A leucine, flanked on its helix by an arginine and a phenylalanine, lay in the middle of the binding site on the target, a type II toxin-antitoxin system RatA family toxin from Pseudomonadota. The binder was a three-helix miniprotein of 63 residues. Its complexes were modelled and every effect on binding was computed from those models, so nothing here was measured.

Target sequence: MTRIQRSARLPHSAAQMYALVNDIEAYPEFVTWCVGSEVTEAGEHVKQATLHFAKGAIHASLTTRNELIRDRSIVLHLVKGPFRHLSGTWEFQEVDAHSCDVELLMEFKFSNRLFELTLGPIFSQVANGMIATFKSRAKVVYGGG

Starting binder: SEEEDKKLKEEFLRYMKKVVKGKHPDYSEEETEELAREYYRDVPKNKEDLEYALEILKAMFNN

Predicted structure:
């Protein structure tokens, strides 16, 4: 079982950071090794999406069904991927009009030892860097905080 | 088929032994084969998953 917990105070509102994290269709533009995305369901409280990752000749896909609470949280549930289980939680806590605390908790276990050996470095590095990735994206999209 | 399954297993083990030898260059051939077989036993045996596992293994040596 891999468990990743990261948090940061970012110079952007909770609404701004929630919007960036929920904009899964944009991930191929800036998420490391993400080469494609598809959203198959979207609603006020739900989004189901598939992300495609590639590093060299290794390819992997992850489909999640996400529970949404606008500007507050995104909870990820595994639908399909090389995992025995995967779950995640994004939380956005407004600090003031121009800043928020962002927290990511991810837990996953690959379906087998080969997937852990080969895909583990890809998914762990992506998950460990997600807050920094979105901090950088927010600077591009919203400007400096 | 049973023949296809045997071929996939043999190919998986061939590539998996290369991976084990790379990570454990001081392993004997017996130790290398034993660990490679442990990895094989851990992969689900449906065709789709085994073919994907083999694709991943092959990709490690195409770069």
């Amino acid at each position: 079982m891999t468990r990743i917990q990261r948090s940061a105070r970012l110079p952007h509102s909770a609404a701004q950071m929630y919007a960036l994290v929920n904009d899964i269709e944009a991930y191929p533009e800036f998420v490391t090794w993400c080469v494609g995305s598809e959203v198959t369901e979207a609603g006020e409280h739900v989004k189901q999406a598939t992300l495609h990752f590639a590093k060299g000749a290794i390819h992997a896909s992850l489909t999640t069904r996400n529970e949404l609470i606008r500007d507050r949280s995104i909870v990820l549930h595994l639908v399909k991927g090389p995992f025995r289980h995967l779950s995640g939680t994004w939380e956005f806590q407004e600090v003031d009009a121009h800043s928020c605390d962002v927290e990511l908790l991810m837990e996953f276990k690959f379906s087998n030892r080969l997937f852990e050996l080969t895909l583990g470095p890809i998914f762990s590095q992506v998950a460990n860097g997600m807050i920094a990735t979105f901090k950088s994206r927010a600077k591009v999209v919203y400007g400096g905080g | 088929s049973e023949e296809e399954d045997k071929k996939l297993k043999e190919e998986f083990l061939r590539y998996m032994k290369k991976v084990v030898k790379g990570k454990h260059p001081d392993y004997s051939e017996e130790e290398t084969e034993e660990l490679a077989r442990e990895y094989y036993r851990d992969v689900p045996k449906n065709k789709e998953d085994l073919e994907y596992a083999l694709e991943i293994l092959k990709a490690m040596f195409n770069n």

In the starting model, the target's Leu114 was surrounded by the binder's Phe12, Tyr39 and Leu57, one from each helix. The second helix ran past the target's Asn112 and Arg113, while the third covered Phe115 and reached a neighboring strand at His59. Each candidate was built on and compared with the best design so far, called the reference. All substitutions were in the binder.

The first candidate changed Asp42 to Ala and Tyr52 to Phe, and came out far behind in the prediction. Asp42 had hydrogen-bonded to the backbone of the target's Arg113, and Tyr52 to that of His59. Neither new side chain could form such a bond, which may explain why the binder could no longer be placed reliably.

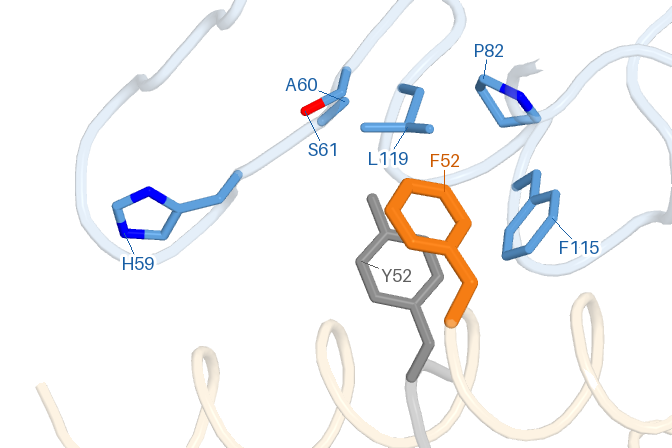
Tyr52 to Phe near the target's His59, Phe115 and Leu119, with the old side chain gray, the new one orange and target residues blue. The close-ups each come from a single predicted structure, whose polar contacts are dashed; some don't hold up in repeat predictions, and the text doesn't count them.

Val43 to Phe with Leu57 to Phe was predicted to be strongly deleterious. Val43 in the second helix had grazed the target's Asn112, and Leu57 in the third had rested on Leu114. No dependable binding mode emerged, perhaps because there was too little room for the rings.

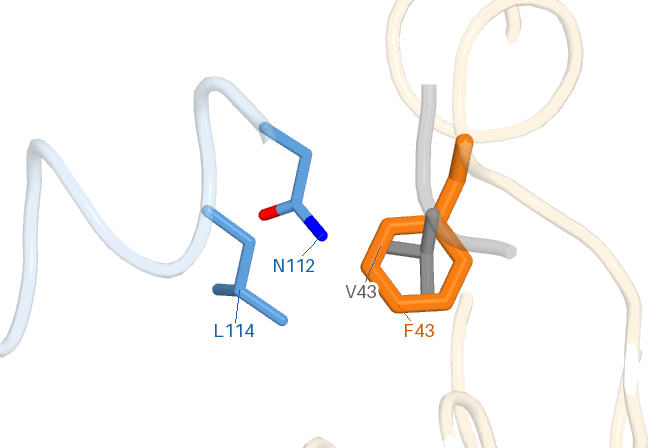
Val43 to Phe beside the target's Asn112 and Leu114.

Met16 to Ile and Glu38 to Asp together fell far behind in the prediction, leaving the binder's position uncertain. Met16 in the first helix had just reached the target's Leu114, and Glu38 had formed a salt bridge with Arg113. Aspartate kept the charge but was shorter, and isoleucine was stiffer than methionine, so lost reach at either position was a possible cause.

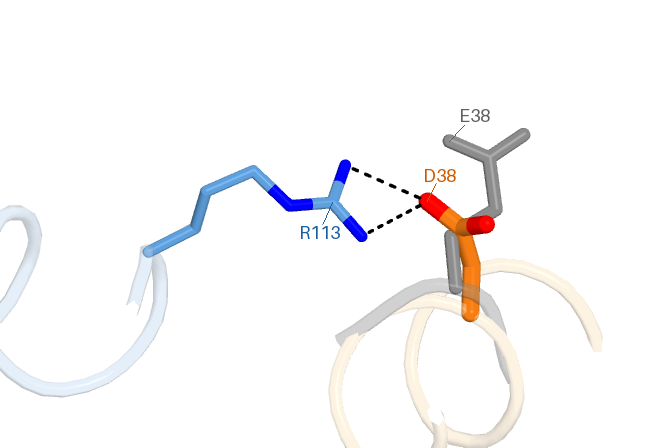
Glu38 to Asp beside the target's Arg113.

The candidate carrying Leu8 to Ile and Arg41 to Glu came out ahead in the prediction. Neither position, in the first and second helices respectively, touched the target consistently before or after, so the contacts offered no explanation. Both substitutions entered the reference.

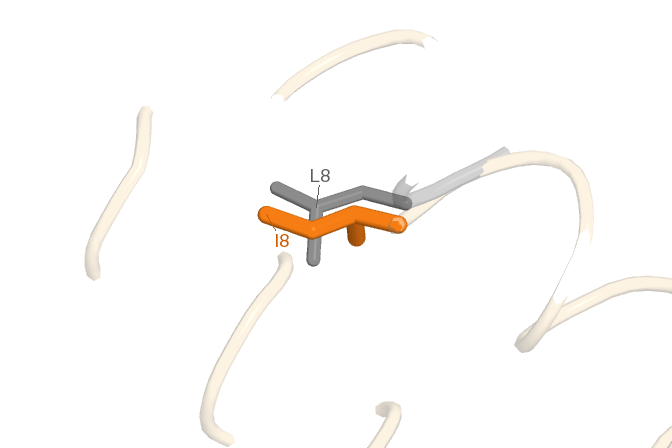
Leu8 to Ile, with no target residue close enough to be drawn.

Pro44 to Ala combined with Ala59 to Gly was predicted to be strongly beneficial. Position 44 lost its faint contact with the target's Asn112, and position 59, which had lain against Ala57 and Ile58, now only brushed Ala57. Elsewhere, the binder's Met16 settled onto Leu114, and Val43 onto both Asn112 and Leu114, while Tyr39 left Leu117 and Met60 left Thr118.

Replacing proline may have relaxed the second helix, and removing a methyl group may have let the third sit differently. The two effects were not separated, but the binder appeared to have closed more snugly around Leu114. This candidate became the reference.

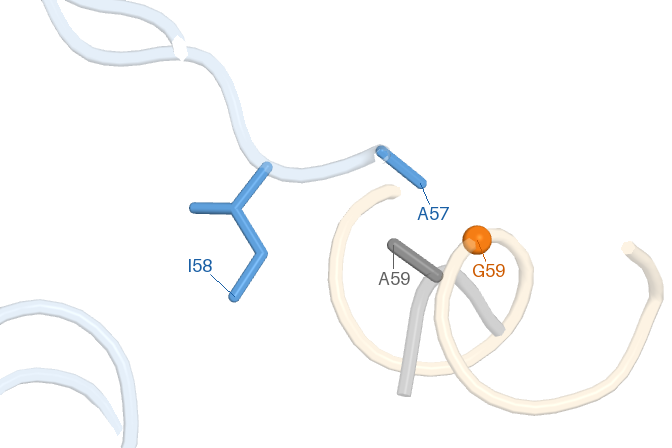
Ala59 to Gly beside the target's Ala57 and Ile58.

Changing Val43 to Ala and Asp49 to Val put the next candidate far behind in the prediction. Alanine lost the target's Leu114 and scarcely reached Asn112, while Val49, in the third helix, lay against Phe115 as aspartate had. The binder's Tyr39 and Met60 regained their earlier contacts with Leu117 and Thr118, suggesting a drift back toward the starting arrangement.

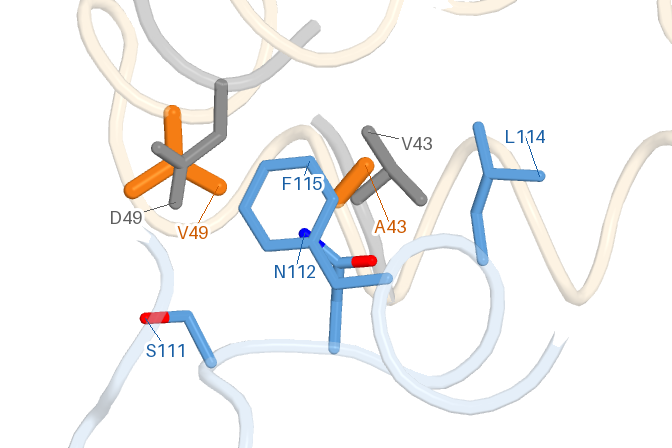
Asp49 to Val and Val43 to Ala near the target's Asn112, Leu114 and Phe115.

Val43 to Ala, this time with Asp49 to Gly, was predicted to be deleterious. Ala43 held on to the target's Asn112 but again missed Leu114, and Gly49 only skimmed Asn112 and Phe115. The setback was smaller than with Val49, suggesting that a branched hydrophobic side chain suited this position less than none at all.

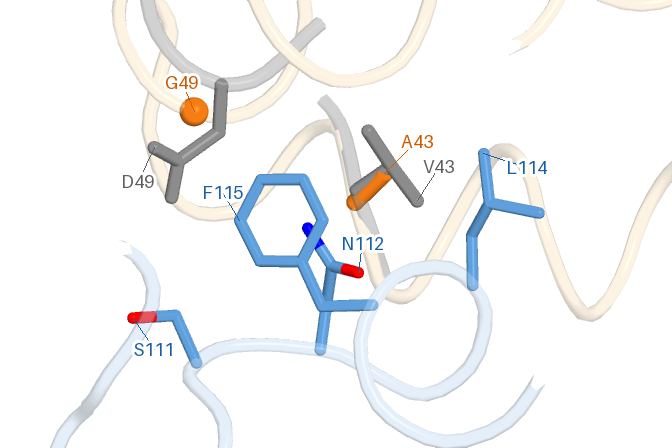
Asp49 to Gly and Val43 to Ala near the target's Asn112, Leu114 and Phe115.

A large predicted loss followed Val43 to Asn with Tyr52 to Trp. Asn43 gained a hydrogen bond to the target's Asn112 but gave up Leu114. Trp52 kept Phe115 and reached Ala60, Gly81 and Pro82, while losing Leu119 and the bond to the His59 backbone. The new contacts apparently did not repay those they displaced.

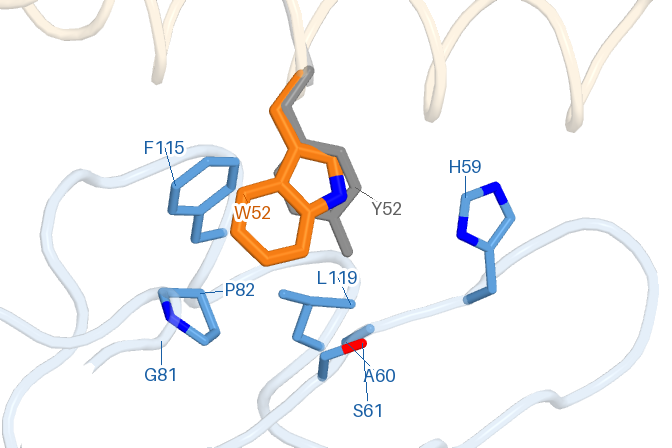
Tyr52 to Trp among the target's His59, Ala60, Gly81, Pro82 and Phe115.

Phe12 to Leu and Ala53 to Gly came out behind in the prediction. Leucine fell short of the target's Leu114, which the ring had reached, while position 53 stayed at the fringe of Leu114 and Phe115. The binder's Tyr39 and Val43 also lost Leu114, and Asp42 stopped packing against Arg113. Tyr39 now met Leu117, and Met60 met Ile58 and Thr118, so contact seemed to have shifted from the center to the edges.

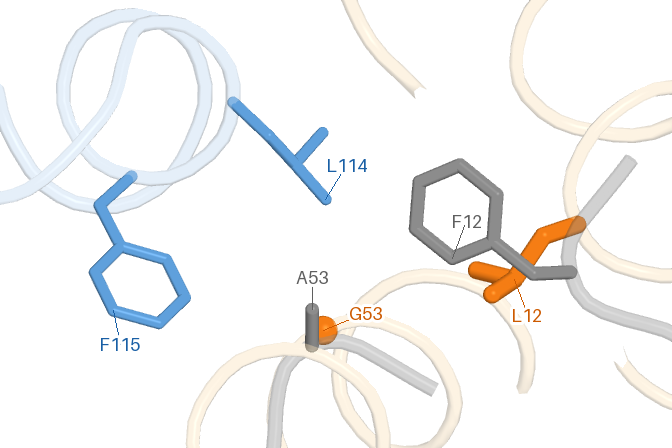
Ala53 to Gly and Phe12 to Leu near the target's Leu114 and Phe115.

Pairing Val43 to Phe with Asp49 to Leu was predicted to be highly deleterious. Valine had fitted against the target's Asn112 and Leu114, and aspartate against Phe115, but the candidate found no convincing placement. As with the earlier Phe43 candidate, crowding was plausible but unproven.

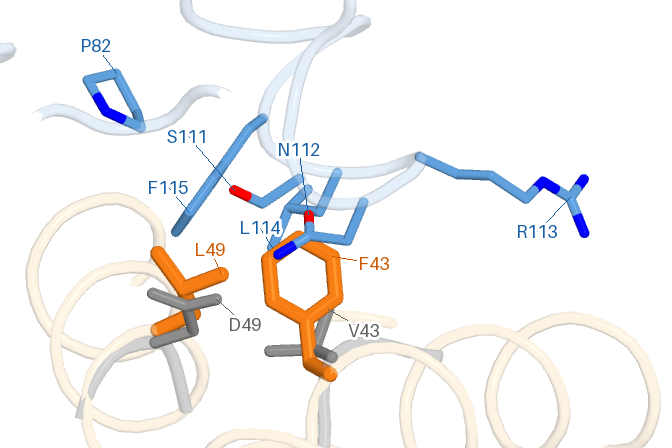
Val43 to Phe and Asp49 to Leu, laid onto the earlier design's pose, near the target's Asn112, Leu114 and Phe115.

With Tyr52 to Val and Ala53 to Val, the binder finished far behind in the prediction, and its docking became unreliable. Valine could neither bond to the target's His59 nor be expected to span Phe115 and Leu119 as tyrosine had. At position 53, it added bulk close to Leu114 and Phe115, and both valines may have weakened the helix.

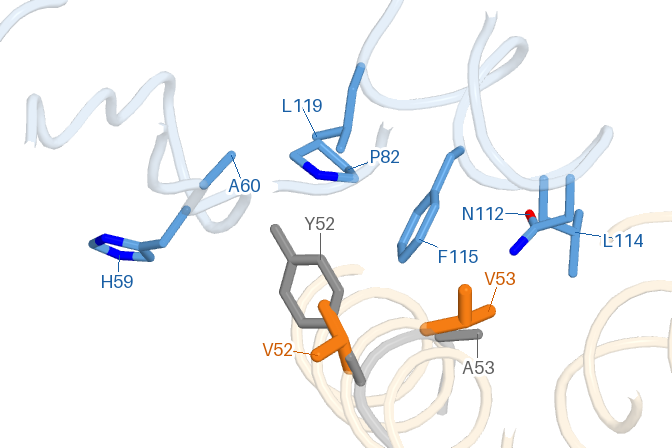
Tyr52 to Val and Ala53 to Val near the target's His59, Leu114, Phe115 and Leu119.

Leu57 to Ala, made alongside Asn63 to Trp, was predicted to be strongly deleterious. Ala57 in the binder no longer reached the target's Leu114, and the tryptophan at the chain's end lost asparagine's light contact with the target's Ala57. A gap in the hydrophobic cover of Leu114 seemed the likelier cause.

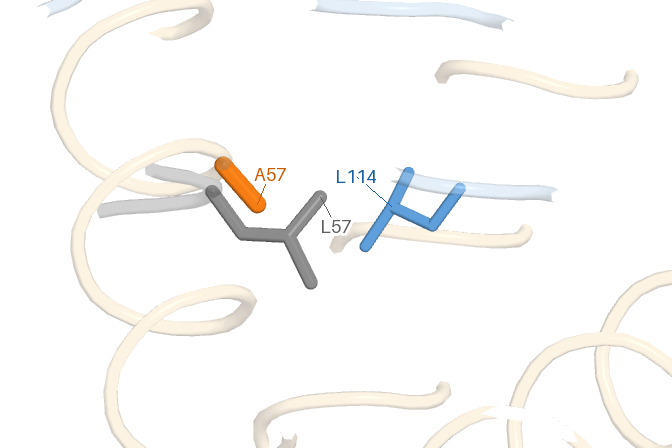
Leu57 to Ala beside the target's Leu114.

Leu35 to Asp and Asp49 to Trp left the candidate far behind in the prediction. Position 35, in the second helix, went from grazing the target's Arg113 to forming a salt bridge with it, and Trp49 added Gly81 and Pro82 to its contact with Phe115. However, the binder's Asp42 no longer packed against Arg113, nor Ile56 against Leu119. The additions may have disturbed the existing fit.

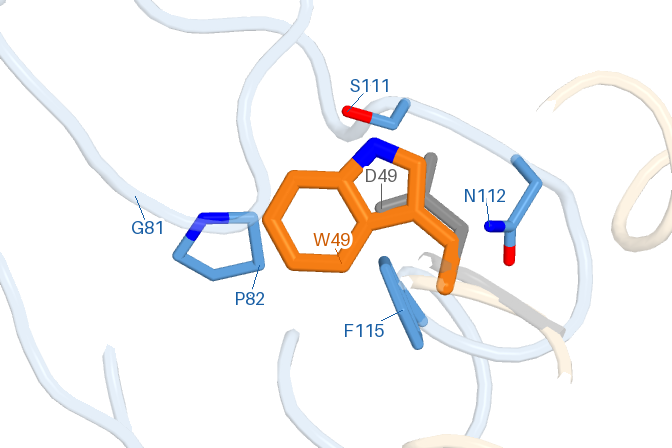
Asp49 to Trp near the target's Gly81, Pro82 and Phe115.

Asp42 to Ala and Tyr52 to Phe, repeated on the current reference, were again predicted to be strongly deleterious. This time the complex could be inspected, and both hydrogen bonds to the target's backbone were gone. Ala42 only brushed Asn112 and Arg113, Phe52 kept Phe115 but traded Leu119 for Ala60, and Tyr39 regained Leu117. The result suggested that one or both polar anchors mattered.

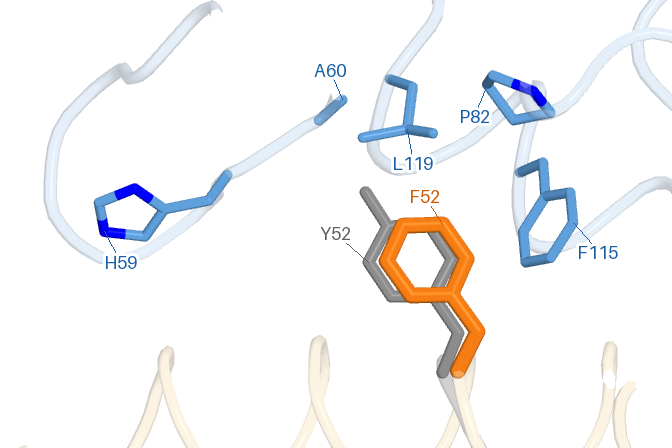
Tyr52 to Phe near the target's His59, Ala60, Phe115 and Leu119.

The combination of Tyr39 to Ile and Leu57 to Glu came out far behind in the prediction, with no trustworthy model of the complex. Tyr39 had covered the target's Arg113 and Leu114, and Leu57 had also lain on Leu114. Removing a broad ring and bringing a charge to this hydrophobic patch were both plausible costs.

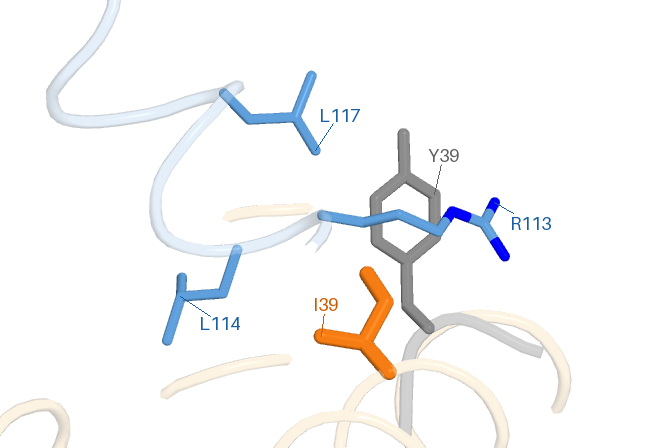
Tyr39 to Ile near the target's Arg113, Leu114 and Leu117.

Phe12 to Arg with Asp49 to Glu was predicted to be very deleterious, and the binding mode was left unresolved. Arginine put a charge where a ring had met the target's Leu114. Glutamate looked the milder substitution, retaining the negative charge beside Phe115, but its share of the loss was unknown.

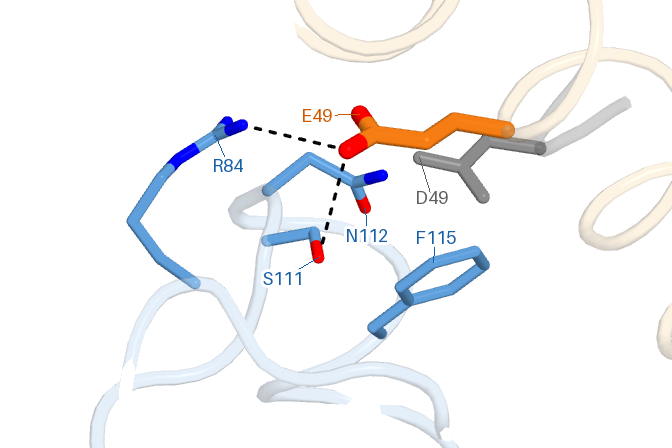
Asp49 to Glu near the target's Arg84, Asn112 and Phe115.

Asp49 to Leu and Gly59 to Ile also trailed far behind in the prediction, without a well-defined complex. Aspartate had rested on the target's Phe115, and glycine had only skimmed the target's Ala57. Isoleucine may have been too bulky beside that stretch of the target, although Leu49 could equally have been responsible.

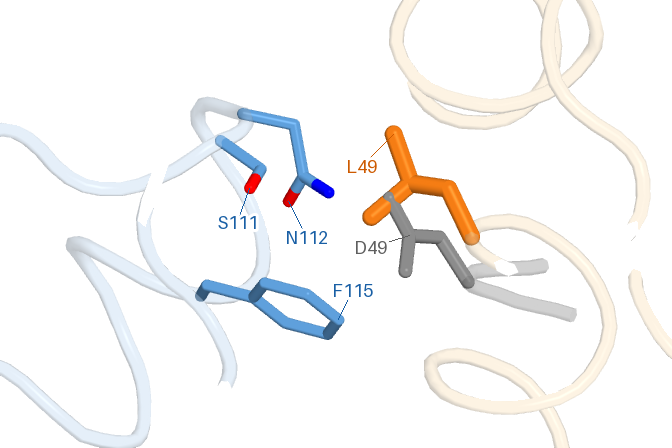
Asp49 to Leu near the target's Ser111, Asn112 and Phe115.

The best design overall therefore carried Leu8 to Ile, Arg41 to Glu, Pro44 to Ala and Ala59 to Gly. It came out far ahead of the starting binder in the prediction, with a confidently modelled interface.

Final binder: SEEEDKKIKEEFLRYMKKVVKGKHPDYSEEETEELAREYYEDVAKNKEDLEYALEILKGMFNN

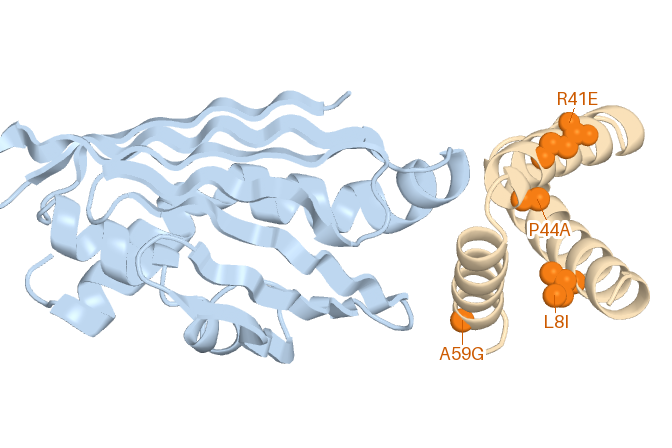
The final complex, with the target pale blue, the binder pale orange and the side chains that differ from the start as orange spheres.

The predictions favored a binder that enclosed the target's Leu114 with the rings of Phe12 and Tyr39 and the aliphatic side chains of Met16, Val43 and Leu57. Around this center, they favored Glu38 paired with Arg113, Asp42 bonded to the Arg113 backbone, and Tyr52 bonded to the His59 backbone while covering Phe115 and Leu119. Asp49 beside Phe115 was never improved upon, and glycine at 59 was favored together with alanine at 44. The binder's Ile56, against Phe115, Thr118 and Leu119, and Lys23, against Leu117, completed the interface but were never varied.

Because substitutions came in pairs, these preferences remained inferences. The predictions argued against shrinking or charging the side chains around Leu114, removing the backbone hydrogen bonds, and adding bulk at positions 43, 49 or 59. They also gave no reward for an extra hydrogen bond or salt bridge when established packing was lost along with it.